Biochemist: The target is a UPAR/Ly6 domain-containing protein from Lymnaeoidea.

Target sequence: MFMCLALFLTGLLVANGQHHWVHQCPACSDPYDHTTCTHVQDCHNTHEICLFKLDLALNNRVDYYCTNYHQCQNYASFPCDFDAKEDCYFCCLDVPSCNQQREALFMGILHG

Starting nanobody, numbered sequentially along the chain: EVQLVESGGGLVQAGGSLRLSCVASGITVEDSLLAWYRQPPGNERDWVATIFLNLTLYADSVKGRFTVSRDNAKNTLYLQMNSLEPEDTATYYCWDTETEIWGQGTLVTVSS

Backbone model:
């Protein structure tokens, strides 16, 4: 609906775009060091949220992607088995909540 | 036909509480990325809160006072508003990201 209004009311669409929540996700400068996820990347689609990939088989390699929320749900629908050292996926909505989620996950891994 | 119907608005004194409901049909709230917005009198719609699966996100102005939730069996989205302030006076709308459908809104007036 709002996207159709852009064809008729350009000023209104710009105002609405400025009031949507900002879609940013973390970015890690060293994917093998979860403490380096201090940068941000912009998501270019309002349907995108953050996908956190934790690759347990690759020395806990971490990555973040801007990903369509349906696709993020599909990836995250499989339970993470930390003992099996398989890829694990998690969804988060913004940089602060993604950081909290990552910190909680690595606290759990370190308590092993 | 997709439809979102808000209810629960009214007049409340500052410091009070109110729970808004958004009953959905034609979509399944369990799988949807849903949001609450509000439009203060004479102003543009502002984002309030977002929910997707077990993930929630809030505007800074409402953090700690508002809680978004859903009841999947009733296909209903809720907004619990506590410690209301006169600045919370607005028409509140629920919104579905996929269909971009808005509800008709429910008016909340907070008196000092």
């Amino acid at each position: 609906m709002f996207m159709c209004l852009a064809l008729f009311l350009t000023g209104l669409l710009v105002a609405n775009g400025q009031h949507h929540w900002v879609h940013q996700c973390p970015a890690c400068s060293d994917p093998y060091d979860h403490t380096t996820c201090t940068h941000v990347q912009d998501c270019h689609n309002t349907h995108e949220i953050c996908l956190f990939k934790l690759d347990l088989a690759l020395n806990n390699r971490v990555d973040y992607y801007c990903t369509n929320y349906h696709q993020c749900q599909n990836y995250a629908s499989f339970p993470c088995d930390f003992d099996a050292k398989e890829d694990c996926y998690f969804c988060c909505l913004d940089v602060p909540s993604c950081n909290q989620q990552r910190e909680a996950l690595f606290m759990g891994i370190l308590h092993g | 036909e997709v439809q979102l119907v808000e209810s629960g608005g009214g007049l409340v004194q500052a410091g009070g509480s109110l729970r808004l409901s958004c009953v959905a049909s034609g979509i399944t709230v369990e799988d949807s990325l849903l949001a609450w917005y509000r439009q203060p009198p004479g102003n543009e719609r502002d984002w309030v809160a977002t929910i997707f699966l077990n993930l929630t996100l809030y505007a800074d102005s409402v953090k700690g006072r508002f809680t978004v939730s859903r009841d999947n069996a009733k296909n209903t989205l809720y907004l619990q508003m506590n410690s209301l302030e006169p600045e919370d006076t607005a028409t509140y709308y629920c919104w579905d990201t996929e269909t971009e459908i808005w509800g008709q809104g429910t008016l909340v007036t907070v008196s000092s």

Structural biologist: The structures and binding effects we discuss are all computed, not measured.

Biochemist: What does the binder substitution L55→I in CDR2 do?

Structural biologist: It ranks worse than the starting design, which remains the incumbent. Leucine rests against target C91 and L93, while the isoleucine design has no reliable predicted placement. The two side chains are equally large and both hydrophobic, so branching closer to the backbone may be the problem.

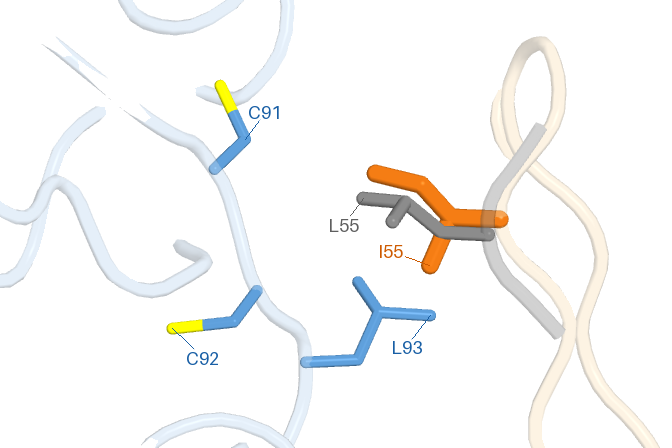
L55→I beside target C91, C92 and L93, with the old side chain gray, the new one orange and target residues blue. The close-ups each come from a single predicted structure, whose polar contacts are dashed; the discussion ignores those that don't recur across predictions.

Biochemist: What about E98→W in CDR3?

Structural biologist: This design ranks better and becomes the incumbent. Glutamate hydrogen-bonds to target Y69 and H70; tryptophan instead lies against both and reaches H47 and N68. Its broad ring plausibly suits this largely aromatic patch. Nearby, binder T97 moves its backbone hydrogen bond from target H47 to T46 and gains contact with W21, while binder E100 forms a hydrogen bond to T46.

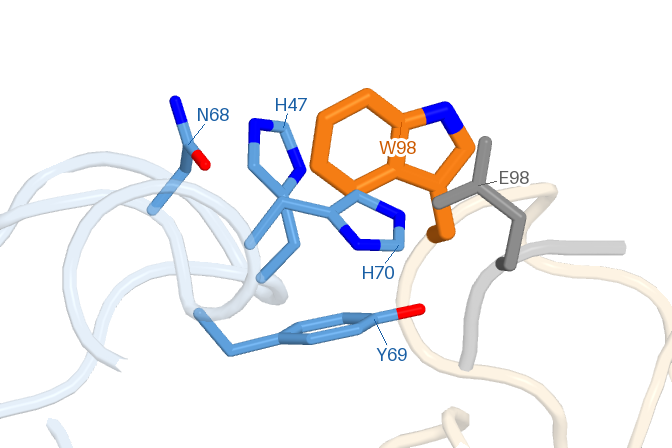
E98→W with target H47, N68, Y69 and H70.

Biochemist: How does L33→S in CDR1 fare?

Structural biologist: It ranks far worse. The incumbent's leucine touches target W21, I49 and Y69, and with serine the model cannot settle on a bound arrangement. A small polar group probably leaves that hydrophobic surface poorly covered.

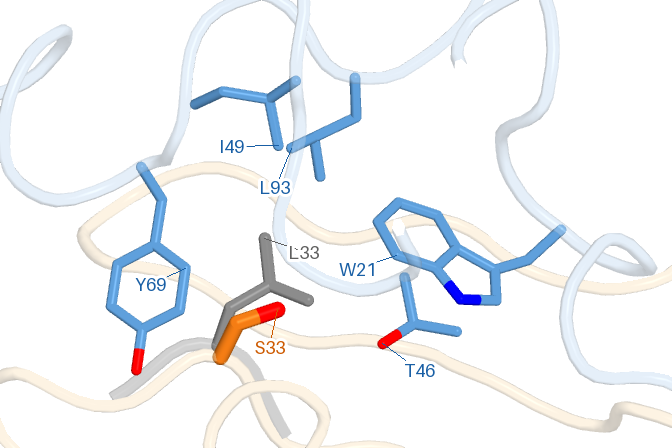
L33→S laid onto the earlier design's pose, near target W21, I49 and Y69.

Biochemist: And T97→Q in CDR3?

Structural biologist: That is expected to hurt badly. Threonine fits against target W21 and H47 and makes the backbone hydrogen bond to T46. Glutamine may be too long for this spot, although its placement is too uncertain to tell.

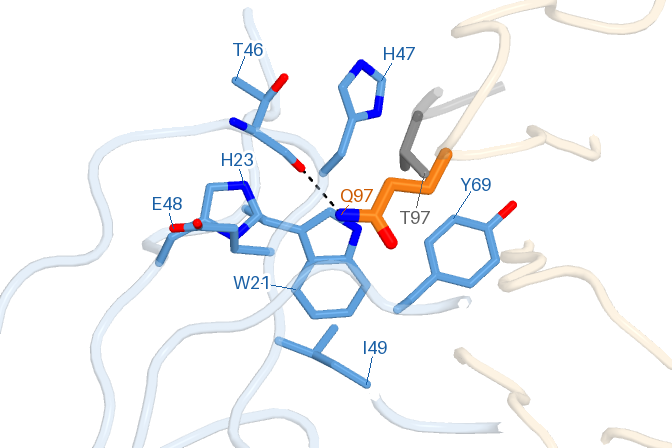
T97→Q among target W21, T46, H47 and Y69.

Biochemist: What happens with D31→Y and S32→Y together in CDR1?

Structural biologist: The pair ranks worse. Binder D31 only grazes target Y69, H70 and Q73, and S32 grazes Y69. The new Y31 meets Q73, Y32 meets H70, and binder L33 gains a backbone hydrogen bond to Y69, though binder T97 loses target W21. These contacts don't readily explain the decline, and neither tyrosine can be singled out.

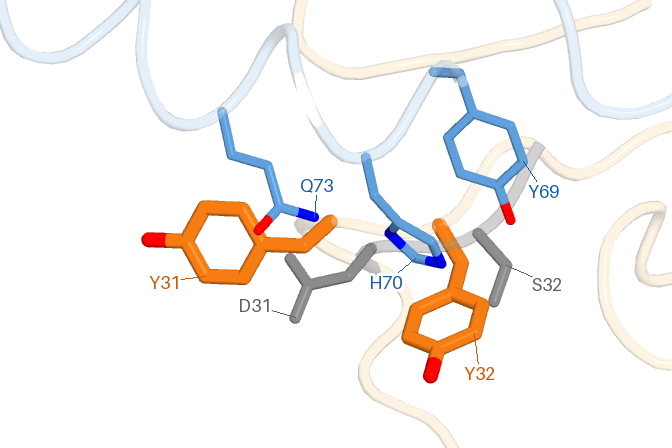
D31→Y and S32→Y with target Y69, H70 and Q73.

Biochemist: How does T97→L compare with the incumbent?

Structural biologist: It ranks much worse. Threonine's contacts with target W21, H47 and T46 give way to a complex that cannot be modelled with confidence. Since polar glutamine and nonpolar leucine both fare poorly, I suspect size and shape matter here beyond polarity.

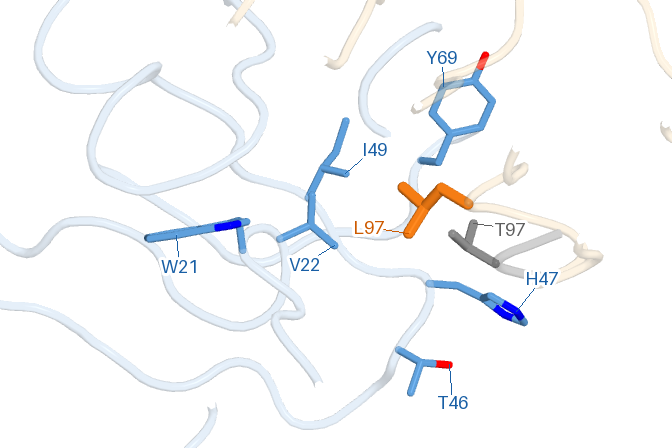
T97→L near target W21, T46, H47 and I49.

Biochemist: What does W98→T do in the same loop?

Structural biologist: It is expected to hurt a great deal. Tryptophan spans target H47, N68, Y69 and H70, a surface that threonine is presumably too small to cover. No dependable pose emerges for this design, and W98 stays.

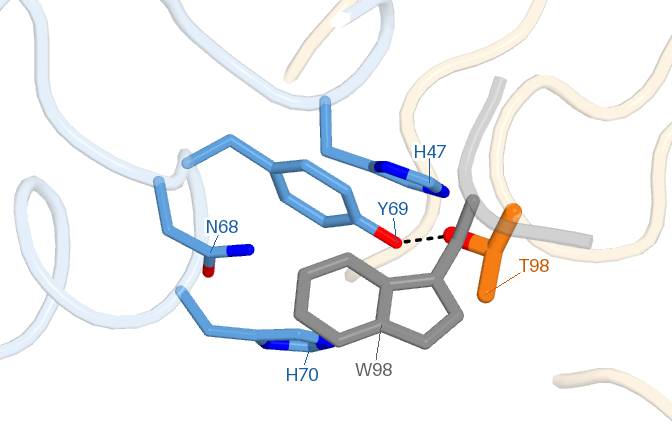
W98→T beside target H47, N68, Y69 and H70.

Biochemist: And L57→S in CDR2?

Structural biologist: It ranks better and is carried forward alongside W98. Leucine leans on target L93 and D94; serine keeps the L93 contact and hydrogen-bonds to D94. A small hydroxyl-bearing side chain may suit that acidic neighbor more than a bulky hydrocarbon does. Elsewhere, binder framework residue Y37 gains a hydrogen bond to the backbone of target W21, binder L55 reaches target C92, and binder T97 loses W21.

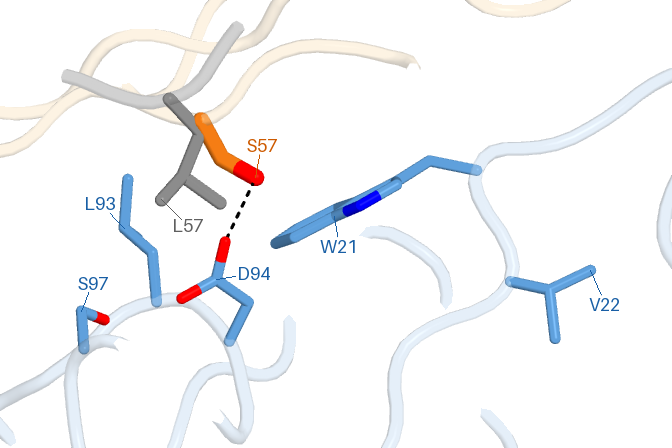
L57→S with target W21, L93 and D94.

Biochemist: What about T50→L with S57→A, both in CDR2?

Structural biologist: Together they are expected to help, giving a new incumbent. Threonine at position 50 touches target W21, whereas leucine engages L93, a natural hydrophobic partner. Alanine at 57 gives up the hydrogen bond but still sits against target L93 and D94. Binder L33 loses target W21, and binder L55 loses C92. A snugger fit around L93 could outweigh those losses, but I can't credit either substitution alone.

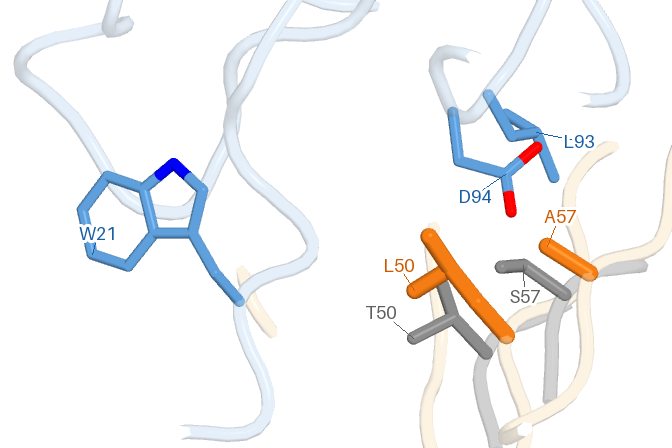
T50→L and S57→A near target W21, L93 and D94.

Biochemist: How does T97→G in CDR3 come out?

Structural biologist: Glycine ranks worse. The incumbent's threonine has the backbone hydrogen bond to target T46 and lies against H47, while glycine only brushes them. Removing the side chain probably costs packing and makes the loop more flexible.

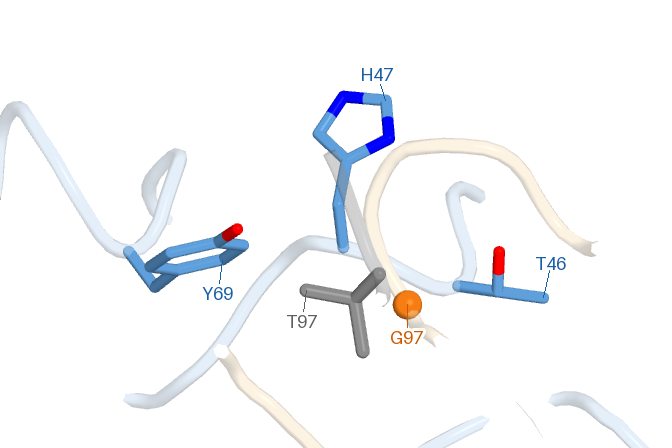
T97→G beside target T46, H47 and Y69.

Biochemist: Suppose D31→M in CDR1 is combined with F52→P in CDR2?

Structural biologist: That design ranks far worse. Binder D31 makes only glancing contact with target Y69 and H70, but F52 presses against I49, Y69 and Q73. Neither new residue can be placed reliably. Proline removes the aromatic ring and constrains the backbone, making it the likelier cause, though this design doesn't separate the two.

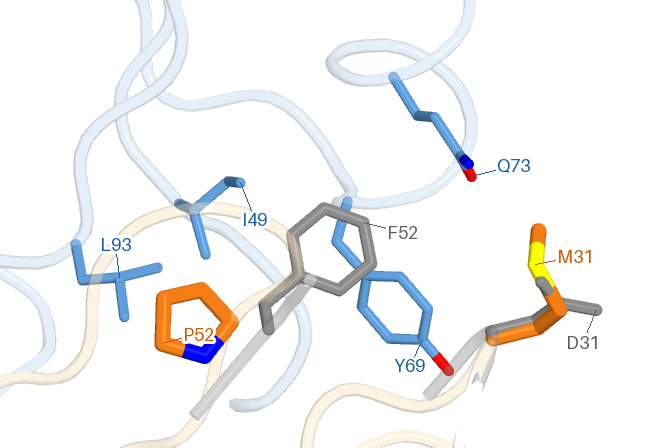
The D31→M and F52→P variant laid onto the earlier design's pose, with target I49, Y69, Q73 and L93.

Biochemist: What is the effect of L33→V in CDR1?

Structural biologist: It is expected to hurt severely. Leucine now contacts target H47, I49 and Y69, and the valine design yields no trustworthy arrangement. Valine is hydrophobic but shorter, so together with the serine result, this suggests that the position needs leucine's reach.

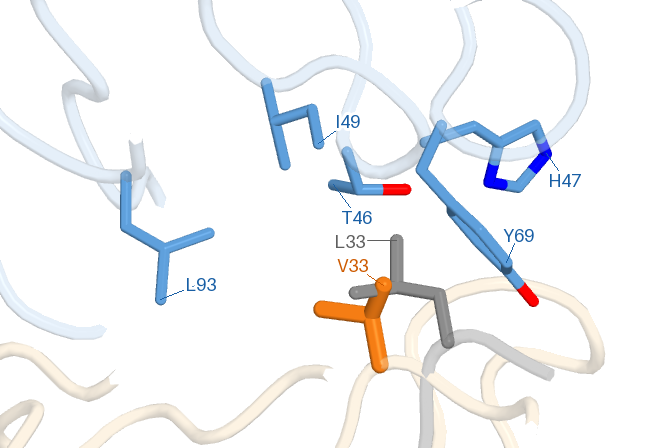
L33→V among target H47, I49 and Y69.

Biochemist: And I51→L in CDR2?

Structural biologist: It ranks about the same, so the incumbent keeps I51. Either residue just skims target L93, which may be why a change in branching matters so little here.

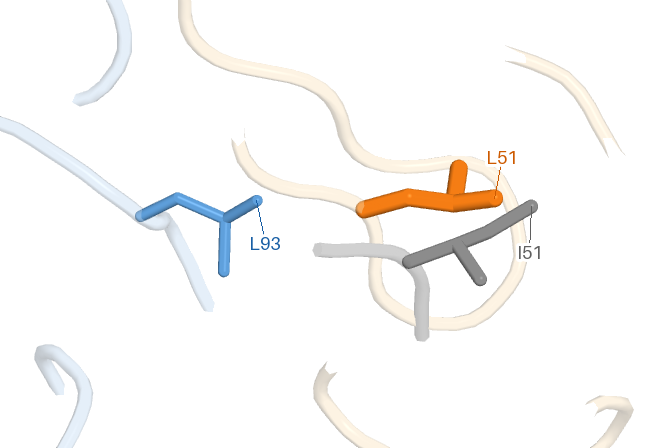
I51→L next to target L93.

Biochemist: How about V29→I in CDR1 with W98→E in CDR3?

Structural biologist: The combination ranks worse. Position 29 has no lasting target contact with either residue. Glutamate at 98 recovers its hydrogen bonds to target Y69 and H70, at the expense of tryptophan's broad packing. The backbone hydrogen bond of binder T97 returns from target T46 to H47, binder E100 loses its bond to T46, and binder L33 loses H47. This largely reverses E98→W, so position 98 is probably responsible.

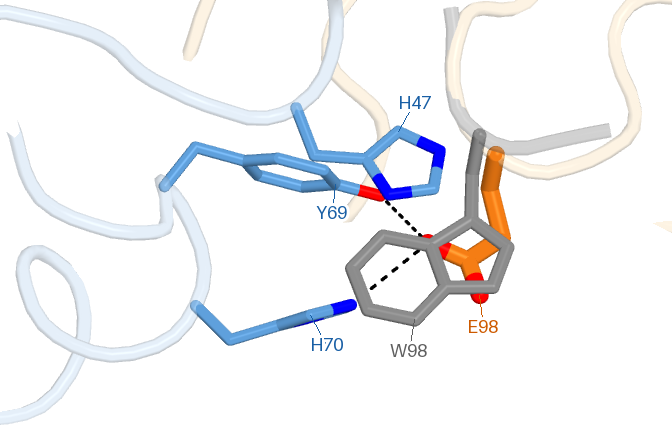
W98→E with target H47, Y69 and H70, the old binder laid onto the new pose.

Biochemist: What do D96→M and W98→H do together in CDR3?

Structural biologist: They rank much worse. Neither residue at 96 steadily engages the target. Histidine at 98 scarcely reaches target H47 and Y69, where tryptophan covers those plus N68 and H70, and binder T97 and E100 lose their hydrogen bonds to target T46. The smaller ring seems a poor replacement, although an indirect effect of M96 is also possible.

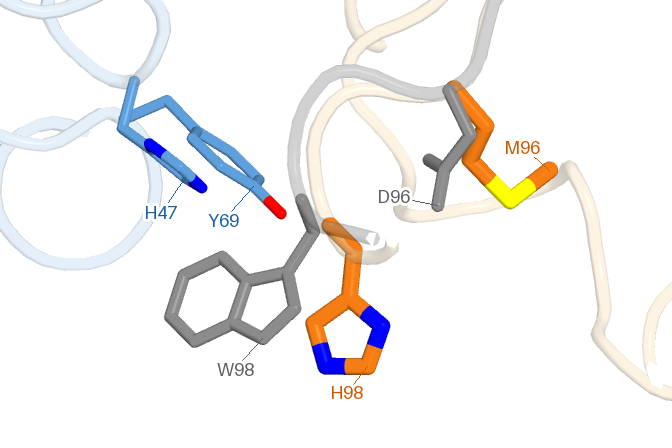
D96→M and W98→H with target H47 and Y69, the old binder laid onto the new pose.

Biochemist: Where does T97→M rank?

Structural biologist: Far worse than the incumbent. Methionine keeps the contact with target H47 and adds W21 and Y69, but the backbone hydrogen bond shifts from T46 to H47. Binder W98 also gains a backbone hydrogen bond to H47. Meanwhile, binder L33 loses target H47 and I49, and binder W95 loses T46. The longer side chain appears to make its contacts at its neighbors' expense.

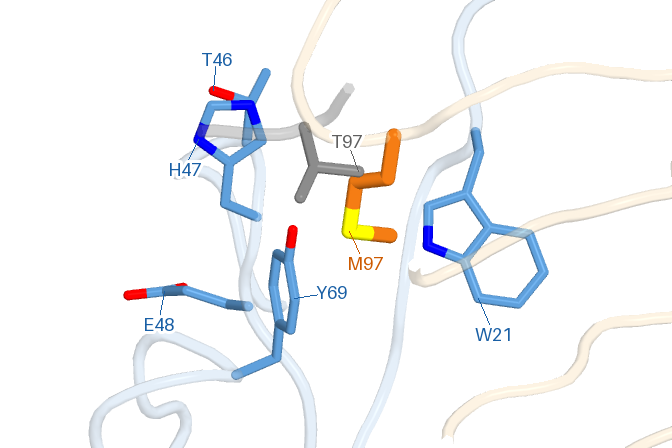
T97→M among target W21, T46, H47 and Y69.

Biochemist: And F52→E in CDR2?

Structural biologist: It is expected to hurt greatly. Phenylalanine lies against target I49, Y69 and Q73, whereas the glutamate design has no convincing bound pose. A charged carboxylate is probably a poor match for the nonpolar surfaces of I49 and Y69.

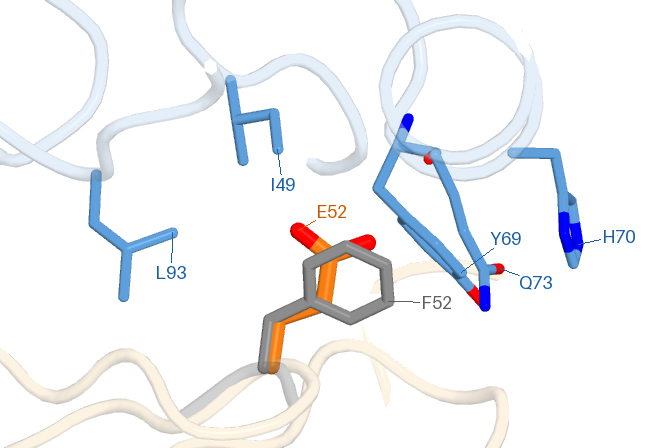
F52→E laid onto the earlier design's pose, near target I49, Y69 and Q73.

Biochemist: Which design is best overall?

Structural biologist: The one carrying T50→L, L57→A and E98→W. It ranks far better than the start, and its interface is predicted with moderate confidence.

Its sequence is: EVQLVESGGGLVQAGGSLRLSCVASGITVEDSLLAWYRQPPGNERDWVALIFLNLTAYADSVKGRFTVSRDNAKNTLYLQMNSLEPEDTATYYCWDTWTEIWGQGTLVTVSS

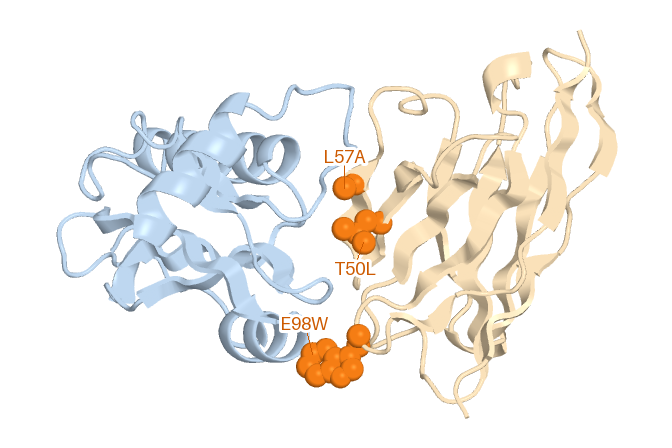
The whole final complex, with the target pale blue, the binder pale orange and side chains that differ from the start as orange spheres.

Biochemist: So what does this target want from a binder?

Structural biologist: The predictions favor a large aromatic side chain at binder position 98, with tryptophan spread over target H47, N68, Y69 and H70. Beside it they favor compact threonine at 97, touching target H47 and making a backbone hydrogen bond to T46. Binder W95 packs against that same T46, and E100 hydrogen-bonds to it.

Around target I49 and Y69, they favor binder leucine at 33 and phenylalanine at 52, with F52 and L53 also meeting target Q73. Around target L93, the preferred combination is leucines at binder 50 and 55 with a small residue at 57, next to target D94.

They disfavor shortening L33, putting a negative charge at 52, changing the branching at 55, shrinking W98, and either enlarging or removing the side chain at 97. Added contacts alone are a poor guide: the tyrosine pair at 31 and 32 and methionine at 97 make new ones, yet both designs rank worse.